Nanobody variants against L-threonylcarbamoyladenylate synthase

The target was L-threonylcarbamoyladenylate synthase from an Acholeplasmataceae bacterium.

Target sequence: MEELSLKEFLNLGKKDLKGKVIVFPTDTIYGIGALIDDYDGIKKIFDLKQRPYDRPLANLCFSIEQVKQYVVKIPNSVKEILAVDWPGALTVIFQKKPELELPFNKETVSFRMPLSIVALKILKNFGPLATTSINIHGTKELNDLDSIKEAFGSQIDYIITDKEIFSSVPSTVIDATGEELKVLREGQIKIRA

Starting nanobody, numbered sequentially rather than by an antibody scheme: DVQLVESGGGLVQPGGSLRLSCAASGDLSNMLRVGWYRQAPGKQRELVATIHVDDSLYYADSVKGRFTISRDNAKNTVYLQMNSLRPEDTAVYYCNAKKISGGNEREDYWGQGTLVTVSS

Predicted starting complex, target first:
Amino acid sequence: MEELSLKEFLNLGKKDLKGKVIVFPTDTIYGIGALIDDYDGIKKIFDLKQRPYDRPLANLCFSIEQVKQYVVKIPNSVKEILAVDWPGALTVIFQKKPELELPFNKETVSFRMPLSIVALKILKNFGPLATTSINIHGTKELNDLDSIKEAFGSQIDYIITDKEIFSSVPSTVIDATGEELKVLREGQIKIRA
Amino acid sequence: DVQLVESGGGLVQPGGSLRLSCAASGDLSNMLRVGWYRQAPGKQRELVATIHVDDSLYYADSVKGRFTISRDNAKNTVYLQMNSLRPEDTAVYYCNAKKISGGNEREDYWGQGTLVTVSS
């Protein structure tokens, strides 16, 4: 396990992240993540959390252009919502490109653009990360580095030490896979004006 | 705190052009999304255009091809170039910036607005 500043971490190459698990701050809580296409890294996260493999992780992204690489299309129904509410606590489920294999994803893939300078710099430099909360599945997440290291330190490869001010806001989840947009969970972001 | 001050509004004939400016009192490079909204009398405020941290752009269909959003981080300013103006573009135009981590989205930064009137 290496504790790195954001500056030090950004000097790594993408090959240094293959098979690696990264703890970093986001806009809401600390996240634990791996490269979106990294089977070994993502599997370590599932095993660490004792999470069912049929419950795929959401992905953090830097931009809509990153999302376009993985999804069939960005439906017109969400374009204005993204323009207003990304970056922010809004997760959108898209149809995944059928030719693309992503670890533990089948028909769909979900993305969120975090409202965090630290997270966005990581995502810009390395691409999207499959990311989740730091807890055993079904239990309360840990949100301070000392507790995270004590509980999971032997299973973490990199910890980003830079700080963010966290917002304990529930995320909104929308399903953009069908003809009509569906709100699956209403959090702080409301999908009307 | 960040303050946003719009300028450049005024009276213009149909087909004319205006350039709106939004000067920020804080560091604009830390604002992850900046945009323009407008509100015509008796109507709800509507999104006009956004520019995100990666310089990706969004335009409402009603202004696409006529309006251009841009920013100059060195001058700490966001612009809205409005061409081929129509009477239906008459509104108060507001600059908006999304707050950095730790706030609700209702705590976005908003300017006071600048009036654009398109009339002969």

All structures and binding effects here were predicted by a model, so experiments might show something different.

1. E105S, in CDR3 of the starting design, was predicted to be severely damaging. The glutamate had only grazed target Q188, yet with serine the binder could not be placed reliably. The replacement removed a negative charge and shortened the side chain, but so faint a contact did not explain the size of the effect.

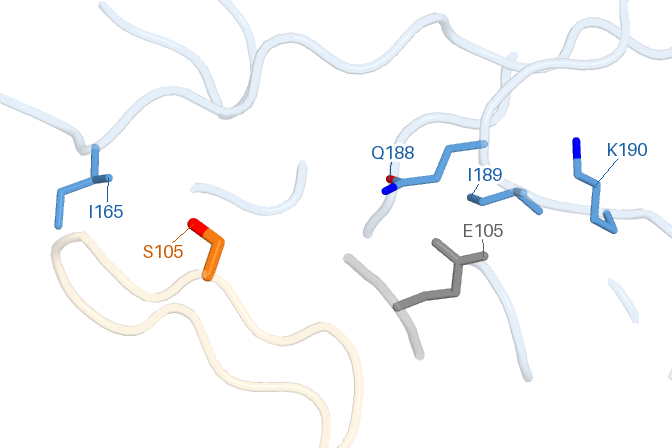
E105S on the earlier pose near target I165, Q188, I189 and K190, with the old side chain gray, the new one orange and target residues blue. Throughout, dashed lines are the polar contacts of just the one model drawn; the text counts only contacts that most of the models share.

2. For D54V in CDR2, the predicted effect was highly damaging. The aspartate had rested against target F62 and S63, and the valine variant had no dependable binding pose. A hydrophobic side chain might seem a good partner for phenylalanine, but the site appeared to need the polarity or shape of aspartate.

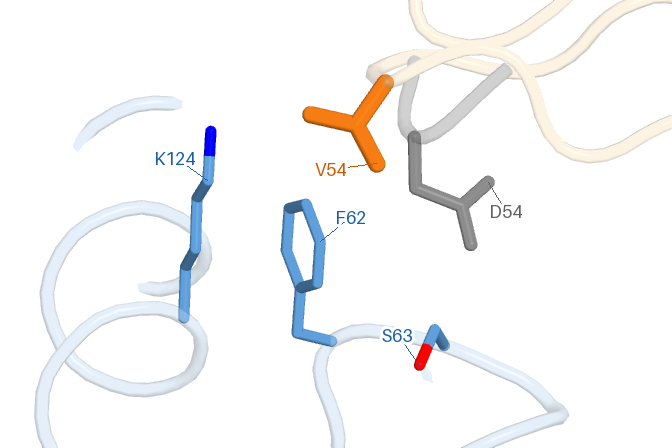
D54V laid onto the earlier pose, with target F62, S63 and K124.

3. Y58D, also in CDR2, was predicted to be very damaging. The tyrosine had lain across K79, E80 and A83 of a target helix; with aspartate, the binder's position became uncertain. Losing the broad ring probably mattered, and a negative charge near target E80 may have added to the cost.

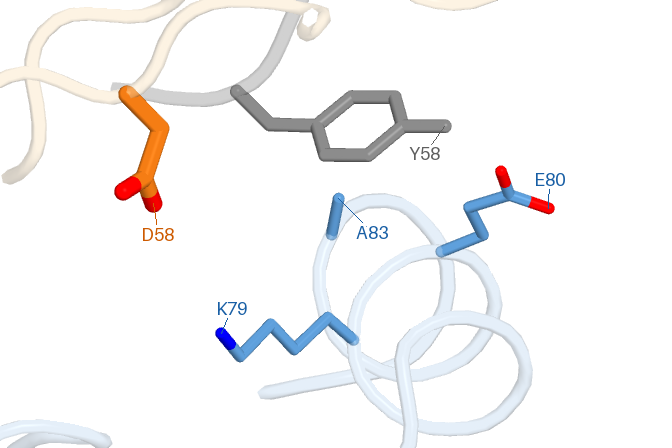
Y58D beside target K79, E80 and A83.

4. The CDR3 replacement G102P was predicted to be strongly damaging. Glycine had brushed target I165, F166 and S167, whereas proline made no lasting contact. Binder L47 and K98 lost their packing against target E80 and P87, respectively, and binder H52 lost its hydrogen bond to the backbone of target W86. The loop may have needed a conformation that glycine allowed.

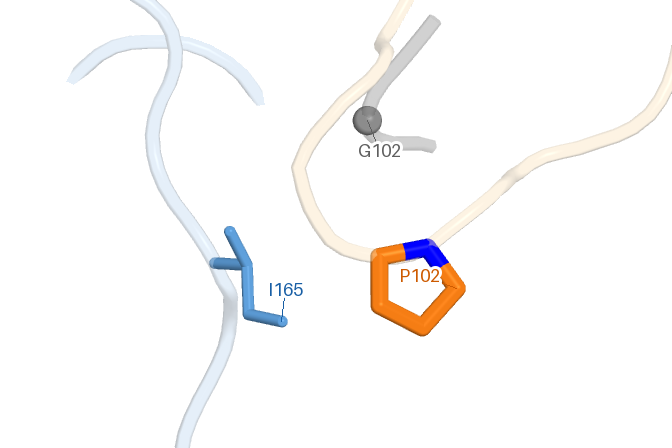
G102P near target I165, with the old binder laid onto the new pose.

5. D54I in CDR2 came out as severely damaging in the prediction. Where aspartate had met target F62 and S63, isoleucine left no credible pose. Like valine, it put a branched hydrocarbon in place of a carboxylate, and its greater size brought no rescue.

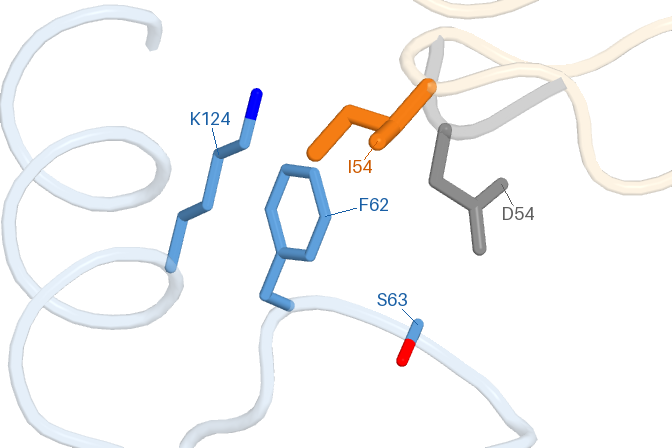
D54I laid onto the earlier pose, with target F62, S63 and K124.

6. G102R in CDR3 was predicted to be damaging. Arginine gave up glycine's light touch on the target's I165 to S167 loop without finding a stable partner, and binder L47 came away from target E80. With both a rigid and a long flexible residue faring poorly, glycine's small size or backbone freedom seemed to be what counted.

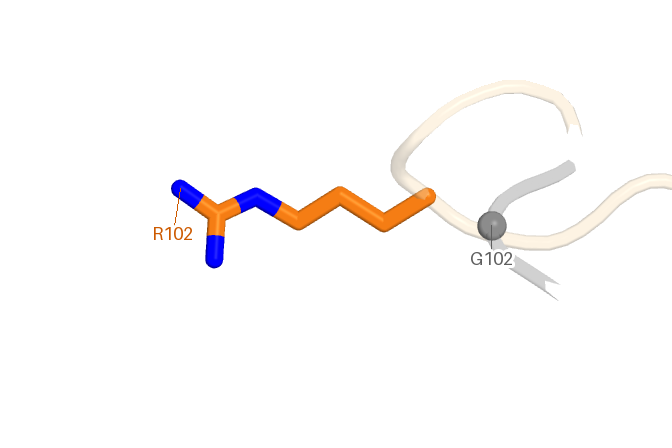
G102R, with the old binder laid onto the new pose.

7. H52R in CDR2 was predicted to be advantageous, and this variant became the current lead. Histidine had contacted target A83 and hydrogen-bonded to the backbone of W86. Arginine instead lay against target I64, P87 and M113 and bonded to the backbone of L82. Its long side chain probably suited the site by supplying both packing surface and a donor for a backbone carbonyl. Binder D54 also gained a hydrogen bond to the backbone of target I64, and binder S56 settled against that residue, although binder L47 lost contact with target E80. H52R was carried forward.

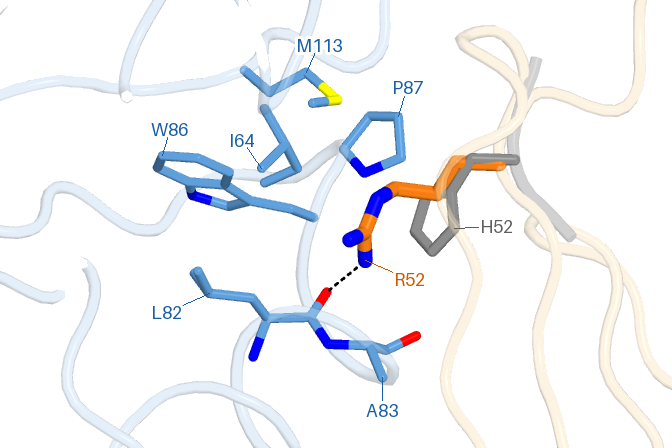
H52R among target I64, L82, A83, W86, P87 and M113.

8. Relative to the current lead, K98I in CDR3 was predicted to be damaging. Lysine had leaned on target L115, but isoleucine held no consistent contact and the binder shifted. New hydrogen bonds formed to target S63 and the backbones of A83 and W86, while binder R52 lost its packing with target I64 and P87, as did binder T50 with target A83. The extra bonds apparently did not compensate.

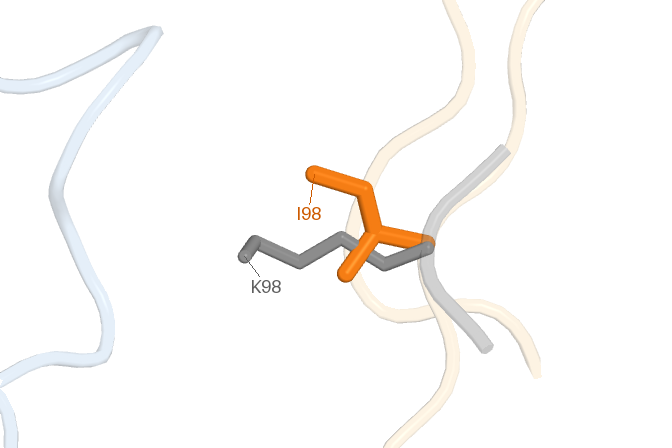
K98I, with the old binder laid onto the new pose.

9. In CDR1, R33S was predicted to be highly damaging. Arginine had hydrogen-bonded to the backbone of target V84, which serine was presumably too short to reach. The pose moved, separating binder L32, T50 and R52 from target L120, A83 and P87, respectively. Hydrogen bonds appeared to the target backbone at W86 and E65, but binder D54 now sat near the negative charge of target E65, a possible source of repulsion.

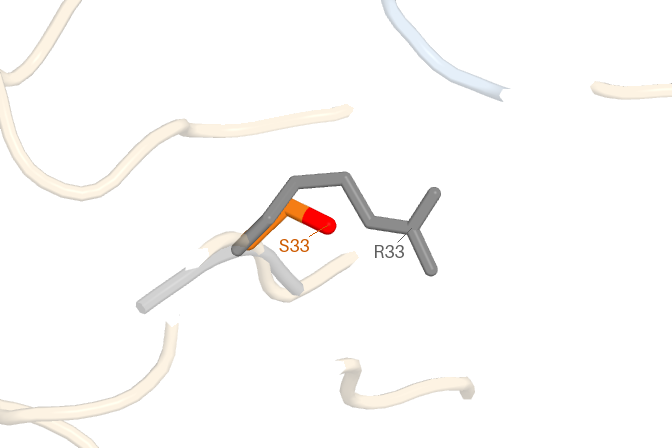
R33S, with the old binder laid onto the new pose.

10. The prediction for Y58R in CDR2 was severely damaging. Tyrosine had covered target K79, E80 and A83, and although arginine could in principle pair with that glutamate, no reliable pose emerged. The failure of both charges here suggested that the helix favored the flat aromatic surface.

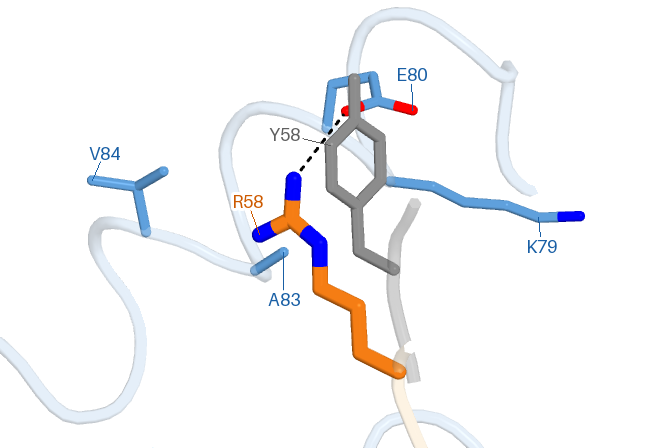
Y58R beside target K79, E80, A83 and V84.

11. R33F in CDR1 was predicted to be damaging. Phenylalanine rested on target A83, but its ring could not replace arginine's hydrogen bond to the backbone of target V84. In the altered pose, binder L32 left target L120 and binder R52 left target P87 and M113, despite new contacts from binder R52 and N104 to target W86, S116 and I117. The ring's packing may explain why it cost less than serine.

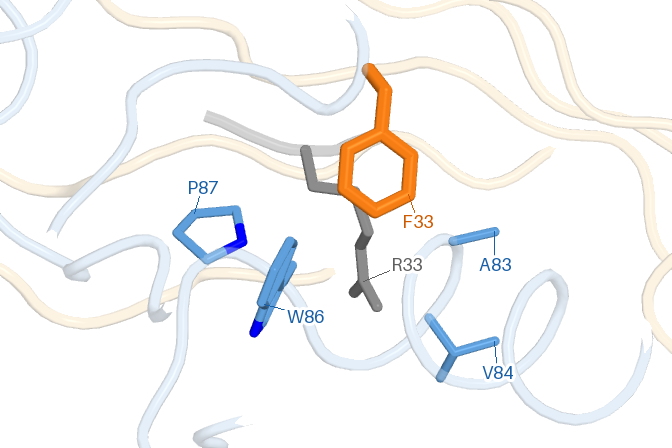
R33F with target A83, V84, W86 and P87.

12. The CDR3 variant R106T was predicted to be very damaging. Arginine had only skimmed target Q188. Threonine packed against target L115, as did binder N104, while binder K98 lost that contact and binder L32 and T50 parted from target L120 and A83. The new CDR3 contacts may have come at the expense of more useful ones.

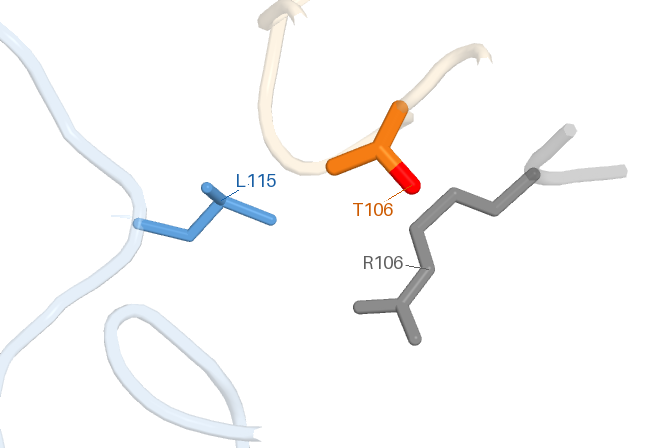
R106T beside target L115, with the old binder laid onto the new pose.

13. D54G in CDR2 was predicted to be strongly damaging. In the current lead, aspartate both touched target F62 and S63 and hydrogen-bonded to the backbone of I64; with glycine, the binder had no well-defined placement. Since removing the side chain also failed, crowding by valine and isoleucine was unlikely to be the whole explanation, and aspartate itself probably contributed.

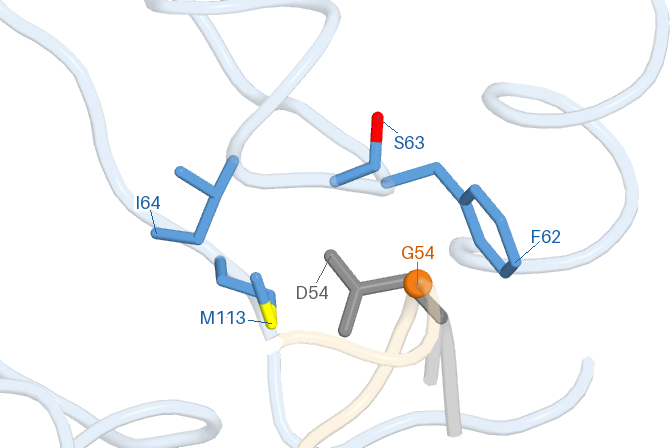
D54G laid onto the earlier pose, with target F62, S63, I64 and M113.

14. N104L in CDR3 was predicted to be tolerated, faring about the same as the current lead, and was not kept. Asparagine had made only marginal contact with target V169, and leucine found no regular partner, so there seemed to be little to lose.

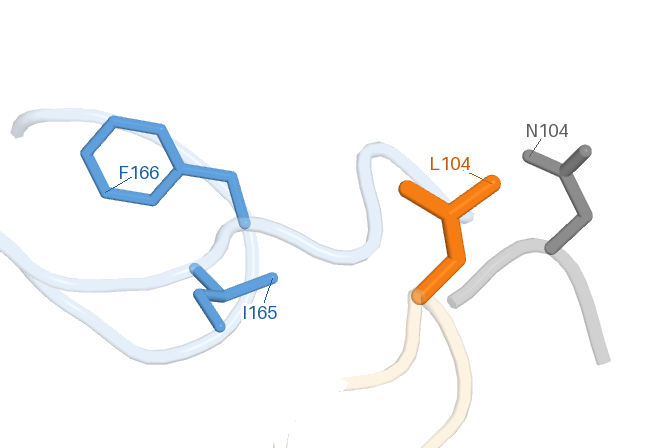
N104L near target I165 and F166, with the old binder laid onto the new pose.

15. K98P in CDR3 was predicted to be strongly advantageous and became the current lead. Unlike isoleucine, proline preserved the contact with target L115. Binder L32 exchanged target P87 for I117, binder R52 added a hydrogen bond to the backbone of target W86, and binder N104 closed against target V169. Isoleucine had also removed the positive charge, so the gain more plausibly came from proline's compact ring or its restraint on the base of CDR3.

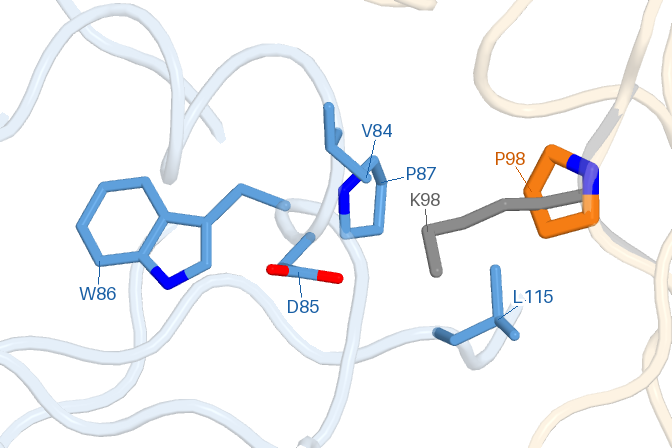
K98P with target V84, D85, W86, P87 and L115.

The best design overall was H52R+K98P, predicted to be a large improvement on the start, with a confidently modelled interface.

Final sequence: DVQLVESGGGLVQPGGSLRLSCAASGDLSNMLRVGWYRQAPGKQRELVATIRVDDSLYYADSVKGRFTISRDNAKNTVYLQMNSLRPEDTAVYYCNAPKISGGNEREDYWGQGTLVTVSS

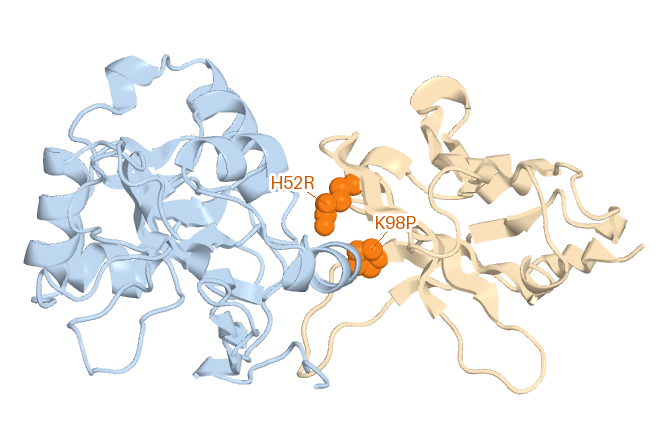
The final complex, with the target pale blue, the binder pale orange and the H52R+K98P side chains as orange spheres.

Against this target, the predictions favored a binder that combined nonpolar packing with hydrogen bonds to the target backbone. In CDR2, that meant a long arginine at 52 reaching target L82 and W86, an aspartate at 54 beside target F62 to I64, and an aromatic tyrosine at 58 across target K79, E80 and A83. In CDR1, arginine was preferred at 33, where it bonded to the backbone of target V84. Binder L32 and I100, which were never varied, covered the hydrophobic patch around target L115 and I117.

In CDR3, the predictions favored proline at 98 against target L115, glycine at 102, glutamate at 105 for reasons the contacts left unclear, and arginine at 106, which in the final model bonded to the backbone of target V84 and formed a salt bridge with target D85. Binder position 104 tolerated leucine before K98P was added. The predictions argued against branched hydrophobic residues or glycine at 54, charged residues at 58, serine or phenylalanine at 33 and isoleucine at 98, and against assuming that a loop residue with little target contact was free to change.